Interviewer: The target is a DUF3231 domain-containing protein from Bacillaceae, possibly just one domain of it. The site is mostly helical, with adjoining loop residues, and the binder is a nanobody, numbered sequentially along its chain.

Target: MCNKNDEKNTISSSELGTLWLTYQEKTLILRVLEYFIAKADDQHAMNIMGGCWQELDHYVMQMEKIFESEGAAIPKGFTKKDVHLEAPKLYDNGFDIMFLRILKEVSCTSYKFNCLKL

Starting nanobody: ELQLVESGGGLVQAGGSLTVSCAASGFTISSYYAGWSRQAPGKERELVAMILYFGYKKYADTVEGRFTISRDNAKNTLYLQMNSLKPEDTAMYYCVAGDPKGYARKVEEYDYWGQGTQVTVSG

Predicted complex (target, then binder):
Amino acid sequence: MCNKNDEKNTISSSELGTLWLTYQEKTLILRVLEYFIAKADDQHAMNIMGGCWQELDHYVMQMEKIFESEGAAIPKGFTKKDVHLEAPKLYDNGFDIMFLRILKEVSCTSYKFNCLKL
Amino acid sequence: ELQLVESGGGLVQAGGSLTVSCAASGFTISSYYAGWSRQAPGKERELVAMILYFGYKKYADTVEGRFTISRDNAKNTLYLQMNSLKPEDTAMYYCVAGDPKGYARKVEEYDYWGQGTQVTVSG
Repeated sequence: MCNKNDEKNTISSSELGTLWLTYQEKTLILRVLEYFIAKADDQHAMNIMGGCWQELDHYVMQMEKIFESEGAAIPKGFTKKDVHLEAPKLYDNGFDIMFLRILKEVSCTSYKFNCLKL
Repeated sequence: ELQLVESGGGLVQAGGSLTVSCAASGFTISSYYAGWSRQAPGKERELVAMILYFGYKKYADTVEGRFTISRDNAKNTLYLQMNSLKPEDTAMYYCVAGDPKGYARKVEEYDYWGQGTQVTVSG
């Protein structure tokens, strides 16, 4: 039994690569949510998407802590510079929520948007 | 050049309400993470409310349901409506703003601070 102790605190290159890909995906979704929230027409939609954003931002923070604890650089991911919040709204009402529901259904990770269980 | 000027503090009875405001100059408040921090005597600074650059609002657990942050972009002004005030809410209240390039999750990440307005809750 060669690896019962501190190796449990060390993730493999494959696991770190998967975490890297998940970080890209989740930071991308944060940026999409920010645009959706900035363009939301009604308070109910804004509250739902705000809840999703808060849950996902917390998950992203947890991933950042894992990178730091492994001595890895935190990836750049997708940042606020990747989205122009001043751009006009490019979709009709309801698209934002439907997009998030479809994204939840096709996600490769096991993350769930509790806020979308209306 | 960037200035945040608070006003509206004062003495209020427990259970009362008060609105504090923050006039921003030298920048557009809606382009920054903006919020309210407070410091009670002998305590550390605490972020009590923030409005994120994309419009989402967050509150500290200690004030949620009682405080409401809002922003008037036309007047470049930030507000904090404080209801159901308790003696524990007694503190110096600071308007704060954070660089839009960063994540303004912690007090240390807010680079711009006003001089503060005192709120004192008696009873």

How should we read the outcomes?

Designer: The structures and changes in binding are all computed, not measured.

Interviewer: What happens when the nanobody takes phenylalanine 54 to leucine, proline 100 to serine and arginine 105 to leucine?

Designer: Predicted affinity decreases. Originally, Phe54 in CDR2 rests against target Glu34, Ile37 and Trp53. In CDR3, Pro100's backbone hydrogen-bonds to target Lys80, and Arg105 forms salt bridges with target Asp57 and Glu64. Losing the aromatic ring and charge may matter, but the variant cannot be placed reliably.

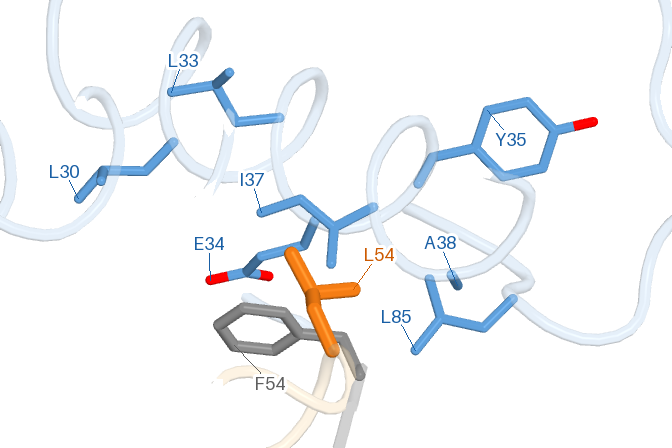
Phenylalanine 54 to leucine is overlaid on the earlier pose near target Glu34 and Ile37, with the old side chain gray, the new orange and target residues blue. Here and below, any dashes link polar atoms that lie close in one sampled model; the text counts only contacts that most of the models share.

Interviewer: And leucine 52 to tyrosine?

Designer: Predicted affinity is essentially unchanged, so the start remains the current lead. Either CDR2 residue touches target Trp53, and tyrosine's added hydrogen bond to target Gln54 brings no evident benefit.

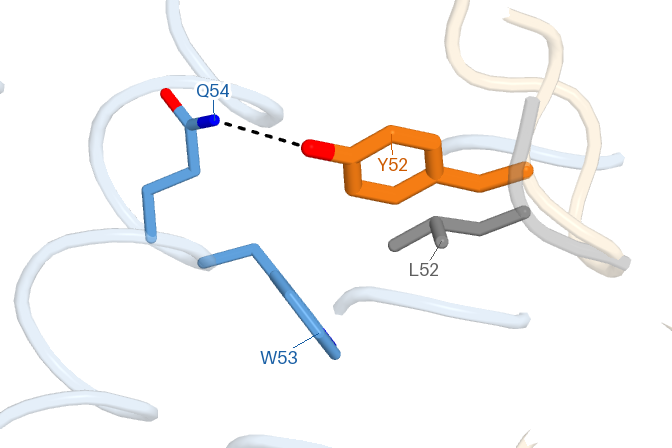
Leucine 52 to tyrosine appears beside target Trp53 and Gln54.

Interviewer: What about tyrosine 53 to histidine, phenylalanine 54 to alanine and tyrosine 56 to threonine?

Designer: That is a poorer predicted binder. In the current lead, Tyr53 hydrogen-bonds to target Glu34, and Tyr56 to target Gln54 and the Gly50 backbone. Smaller residues probably cover these helices less well, though their placement is uncertain.

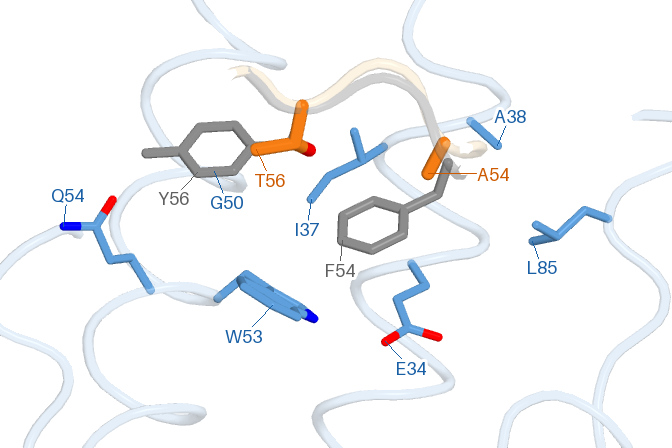
Tyrosine 56 to threonine and phenylalanine 54 to alanine are overlaid on the earlier pose near target Ile37 and Gln54.

Interviewer: Lysine 101 to aspartate, in CDR3?

Designer: Predicted affinity increases, making this the current lead. Lys101 only grazes target Lys80 and Lys81, which share its positive charge, whereas Asp101 forms a salt bridge with Lys81. This substitution stands alone, so it earns the credit, probably by turning repulsion into attraction.

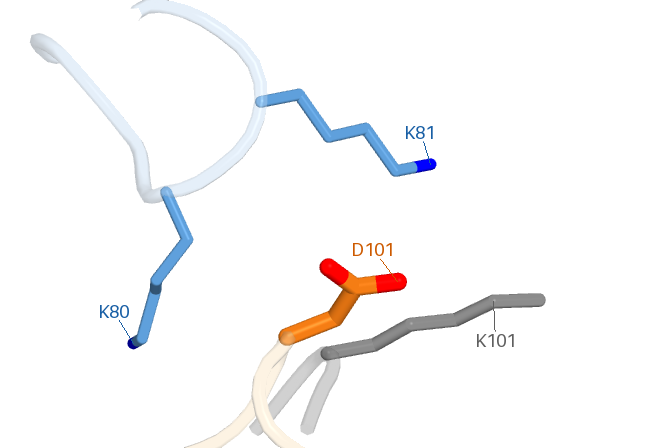
Lysine 101 to aspartate appears beside target Lys80 and Lys81.

Interviewer: How about tyrosine 53 to phenylalanine, tyrosine 56 to isoleucine and proline 100 to leucine?

Designer: Predicted affinity is far lower, with no dependable pose. The hydroxyls available to target Glu34 and Gln54 disappear, as does proline's backbone restraint beside target Lys80. Any of these could contribute.

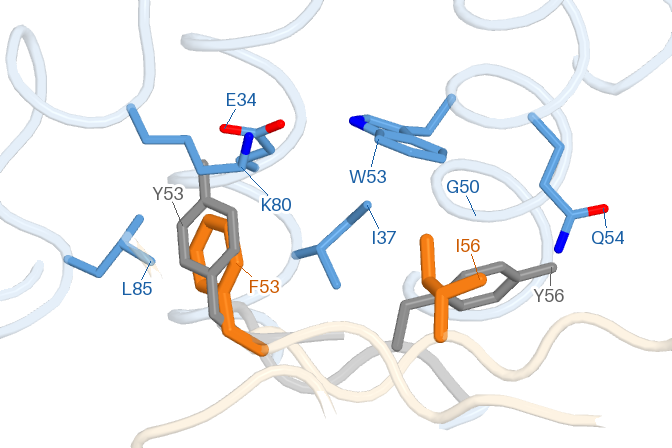
Tyrosine 56 to isoleucine and tyrosine 53 to phenylalanine appear with target Gln54 and Glu34.

Interviewer: Tyrosine 53 to arginine, with phenylalanine 54 to tyrosine?

Designer: The pair greatly underperforms in silico, and its geometry is unresolved. Arginine could in principle pair with target Glu34, but it replaces a ring lying against target Lys80 and Leu85. Tyrosine's hydroxyl may also fit badly near target Ile37.

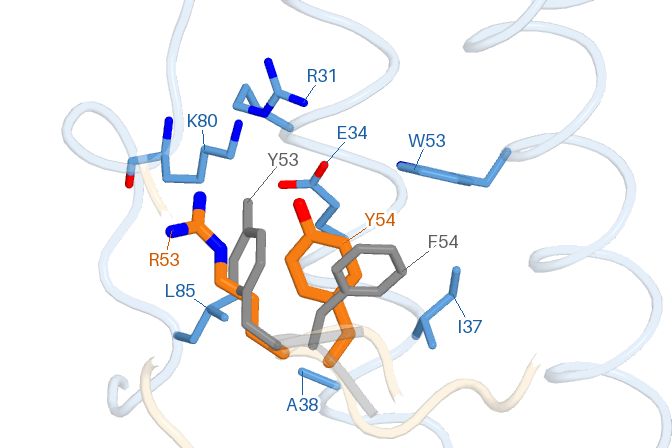
Phenylalanine 54 to tyrosine and tyrosine 53 to arginine are overlaid on the earlier pose near target Glu34 and Ile37.

Interviewer: What of serine 31 to aspartate and tyrosine 33 to histidine in CDR1, plus arginine 105 to isoleucine?

Designer: This is a better predicted binder and becomes the current lead. The pose shifts: Asp31 gains a backbone hydrogen bond to target Lys80, while Ile105 meets target Trp53 and makes a backbone hydrogen bond to target Asp57. However, His33 loses tyrosine's hold on Lys80, binder Tyr103 releases target Glu64, and the salt bridges from positions 101 and 105 go. The contacts alone don't explain the gain.

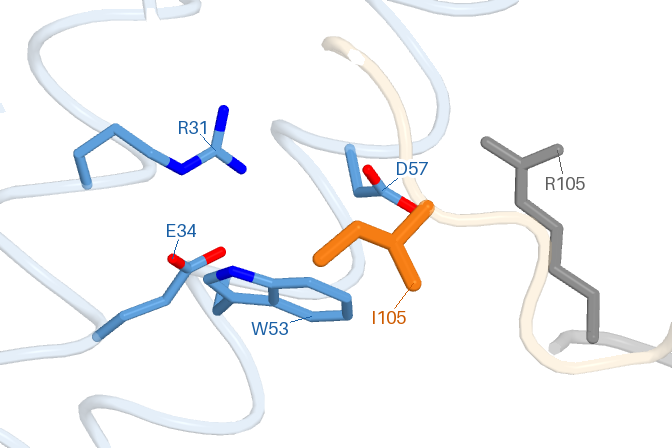
Arginine 105 to isoleucine appears near target Trp53 and Asp57, with the old binder overlaid on the new pose.

Interviewer: Proline 100 to asparagine and isoleucine 105 to phenylalanine?

Designer: Predicted affinity holds about level, so neither is kept. Both positions lose steady contact as the pose moves. Perhaps in compensation, binder Tyr103 takes over target Trp53 and Asp57, and binder Asp99 pairs with target Lys80.

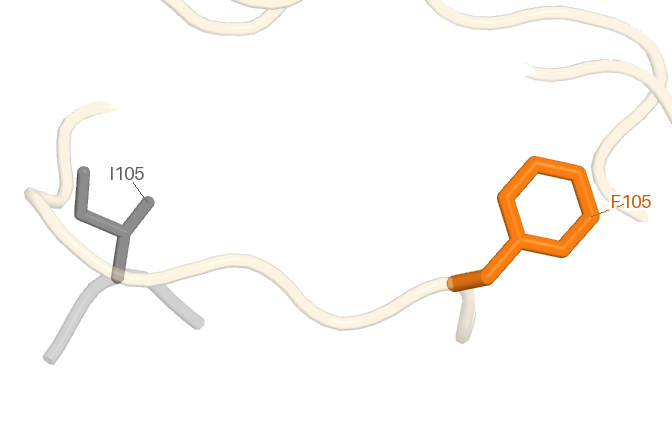
Isoleucine 105 to phenylalanine is shown with the old binder on the new pose and no target residue near enough to draw.

Interviewer: How does a round of phenylalanine 54 to isoleucine, tyrosine 56 to phenylalanine and valine 107 to isoleucine fare?

Designer: It gives a much poorer predicted binder, without a trustworthy pose. The current lead's Phe54 and CDR3 Val107 both touch target Trp53, so reshaping them may spoil that fit. Phe56 also lacks a hydroxyl for target Gln54.

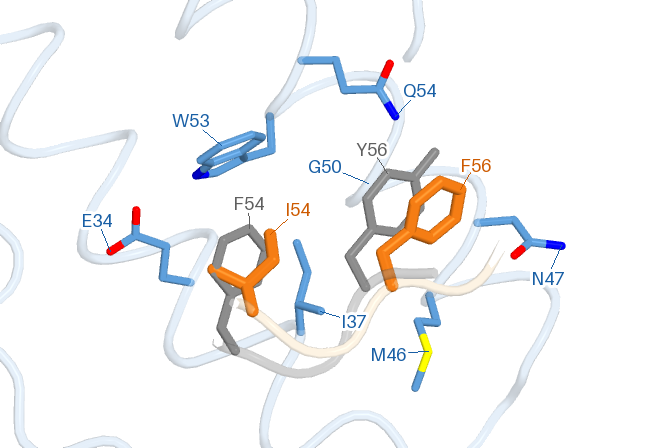
Tyrosine 56 to phenylalanine and phenylalanine 54 to isoleucine appear with target Trp53 and Gln54.

Interviewer: Suppose tyrosine 56 to phenylalanine comes with alanine 34 to valine and glycine 102 to arginine?

Designer: Predicted affinity is lower. Phe56 still lies against target Gly50 and Gln54 but loses the hydrogen bond. Neither Val34 in CDR1 nor Arg102 in CDR3 makes steady contact. The missing hydroxyl or altered loop shape may outweigh gains elsewhere, including binder Asp31's salt bridge to target Lys80.

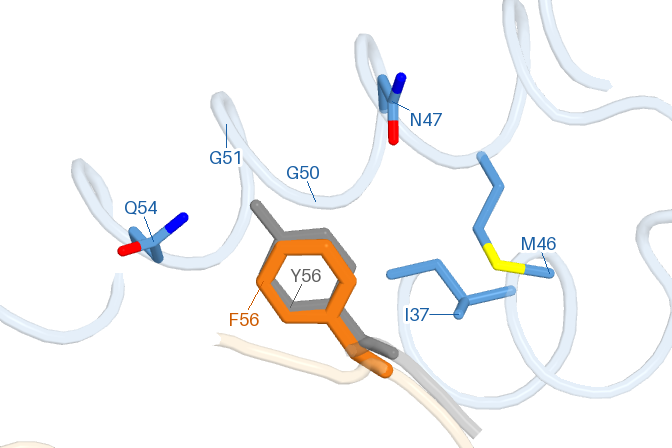
Tyrosine 56 to phenylalanine appears beside target Gly50 and Gln54.

Interviewer: Tyrosine 53 to tryptophan and tyrosine 103 to histidine?

Designer: This outperforms the current lead in silico and replaces it. Binder Trp53 gives up the hydrogen bond to target Glu34, but its larger ring also reaches target Val83. In CDR3, Tyr103 lies by target Tyr23, Thr27 and the loop around Phe78; His103 instead hydrogen-bonds to target Asp57 and Glu64 and touches Val60 and Met61. A small polar ring plausibly suits that acidic patch. Binder Asp31 also gains a salt bridge to target Lys80.

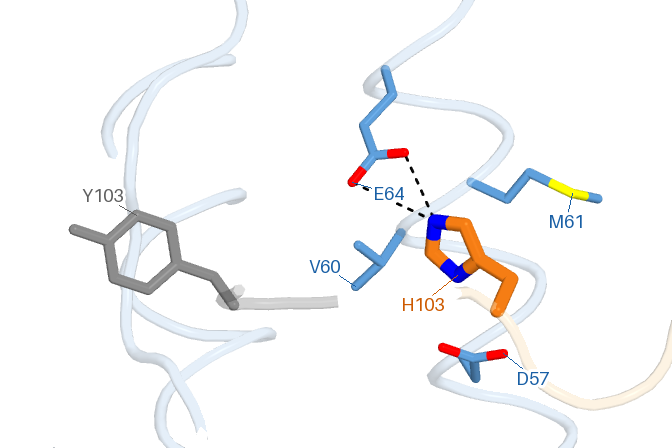
Tyrosine 103 to histidine appears near target Asp57 and Glu64, with the old binder overlaid on the new pose.

Interviewer: What about phenylalanine 54 to tyrosine, proline 100 to glycine and histidine 103 to tyrosine?

Designer: Predicted affinity decreases sharply. With no reliable pose, the suspects are a hydroxyl crowding target Ile37, a looser CDR3 and the loss of histidine's hydrogen bonds.

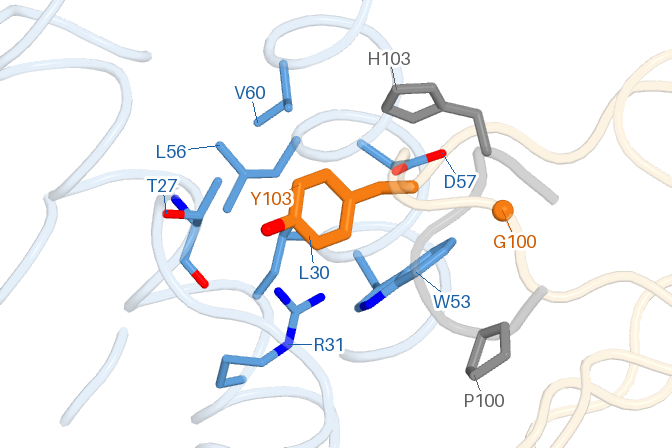
Histidine 103 to tyrosine and proline 100 to glycine are overlaid on the earlier pose near target Arg31 and Asp57.

Interviewer: Leucine 52 to histidine, tryptophan 53 to leucine and proline 100 to alanine?

Designer: The variant underperforms in silico. His52 and Ala100 preserve contact with target Trp53 and Lys80, respectively, but binder Leu53 reaches only target Leu85. That thinner packing may contribute, along with binder Asp31's lost salt bridge.

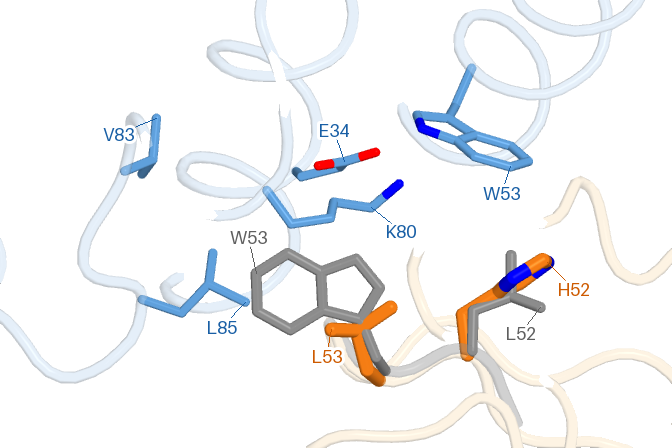
Tryptophan 53 to leucine and leucine 52 to histidine appear with target Trp53 and Leu85.

Interviewer: And glycine 55 to asparagine, histidine 103 to tryptophan and isoleucine 105 to leucine?

Designer: Predicted affinity is much lower. Trp103 covers histidine's patch without its hydrogen bonds to target Asp57 and Glu64, and binder Asp31 loses its salt bridge. Leu105 meets target Trp53, while Asn55 in CDR2 has no steady partner. Bulk seems a poor replacement for polar pairing here.

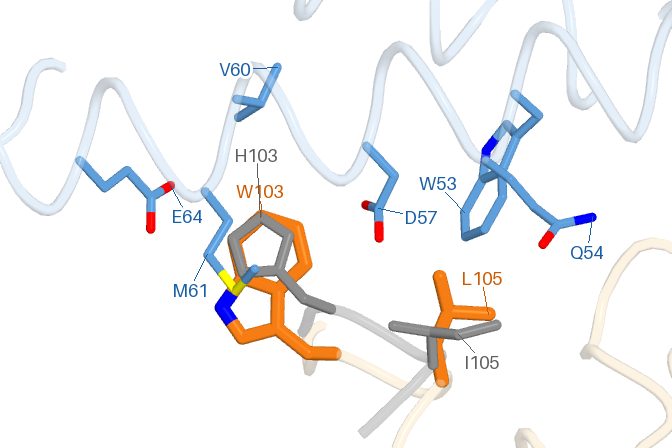
Histidine 103 to tryptophan and isoleucine 105 to leucine appear with target Trp53, Asp57 and Glu64.

Interviewer: Proline 100 to glutamine and lysine 106 to tyrosine, both in CDR3?

Designer: They make a poorer predicted binder. Locally, both look attractive: Gln100 hydrogen-bonds to target Lys80, while Tyr106 removes a like charge near target Lys65, hydrogen-bonds to His58 and touches Met61. But binder Asp31 and Asp101 lose contacts along the target's Thr79 and Lys80, which may cost more.

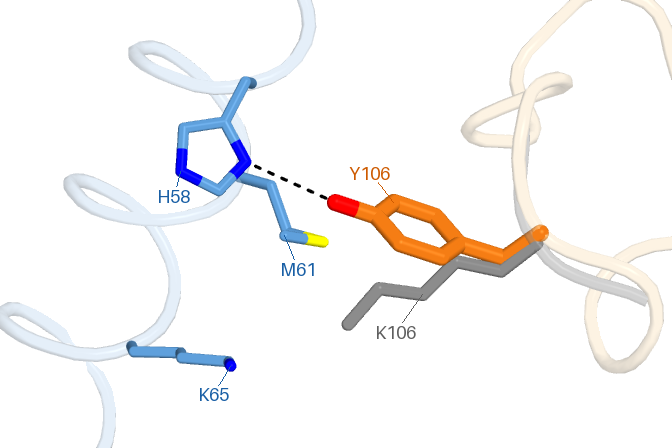
Lysine 106 to tyrosine appears beside target His58, Met61 and Lys65.

Interviewer: What about a round of tryptophan 53 to tyrosine, glycine 98 to valine and isoleucine 105 to arginine?

Designer: Predicted affinity is higher, and this becomes the current lead. Tyr53 regains its hydrogen bond to target Glu34. Where Ile105 only brushes target Gln54, Arg105 lies along target Met61 and forms salt bridges with Asp57 and Glu64. Binder His103 leaves Asp57 and touches target Ile74. Val98 in CDR3 has no steady contact, though an indirect contribution remains possible.

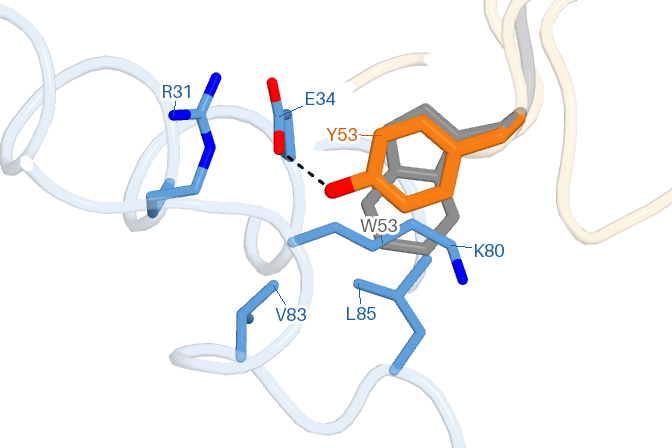
Tryptophan 53 to tyrosine appears beside target Glu34, Lys80 and Leu85.

Interviewer: Aspartate 101 to serine and arginine 105 to lysine?

Designer: Predicted affinity decreases. Ser101 loses aspartate's packing against target Thr79 and Lys80 and its hydrogen bond to the Lys80 backbone. Lys105 stays positive yet holds no steady contact, suggesting that arginine's reach and broad charged group matter.

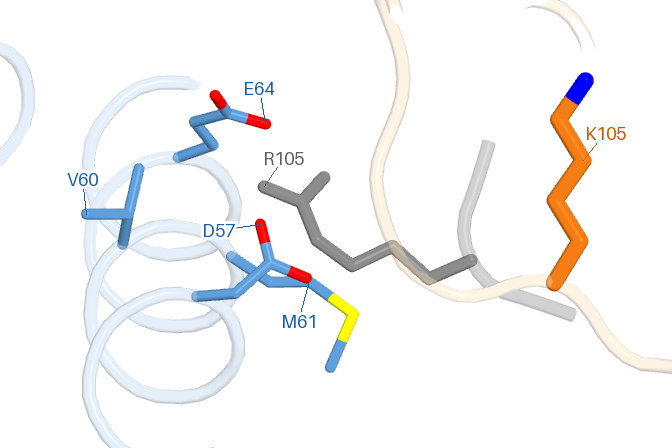
Arginine 105 to lysine appears beside target Asp57 and Glu64.

Interviewer: Which design comes out best overall?

Designer: The current lead, a far better predicted binder than the start. It carries serine 31 to aspartate, tyrosine 33 to histidine, glycine 98 to valine, lysine 101 to aspartate and tyrosine 103 to histidine, and its interface is confidently modelled.

Its sequence: ELQLVESGGGLVQAGGSLTVSCAASGFTISDYHAGWSRQAPGKERELVAMILYFGYKKYADTVEGRFTISRDNAKNTLYLQMNSLKPEDTAMYYCVAVDPDGHARKVEEYDYWGQGTQVTVSG

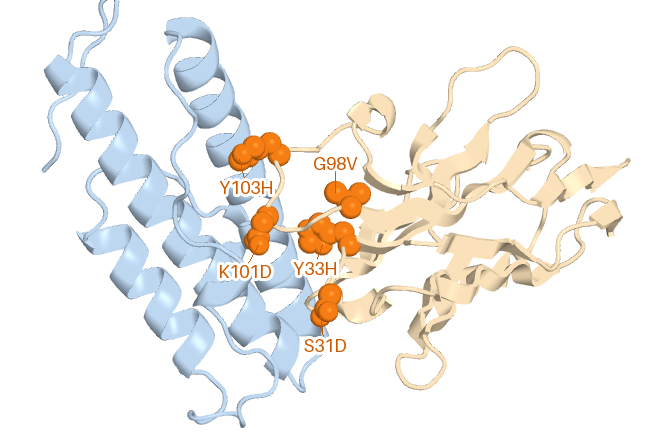
The whole complex shows the target pale blue, the binder pale orange and side chains differing from the start as orange spheres.

Interviewer: So what does this target want from a binder?

Designer: The predictions favor an aromatic CDR2: Tyr53 hydrogen-bonding to target Glu34, Phe54 against target Ile37 and Trp53, and Tyr56 hydrogen-bonding to target Gln54. Binder position 52 accepts leucine or tyrosine, and 53 can accommodate tryptophan.

In CDR3, they favor Pro100 and an acidic residue at 101 beside the target's lysine-bearing loop, with His103 and Arg105 facing its acidic helix, although isoleucine at 105 also features in an improved variant.

They argue against lysine at 101, shrinking the CDR2 rings or removing Tyr56's hydroxyl, and every variant replacing Phe54 loses a reliable pose. Most substitutions come in groups, so the clearest single lesson is the predicted gain from complementing the target's charge at binder position 101.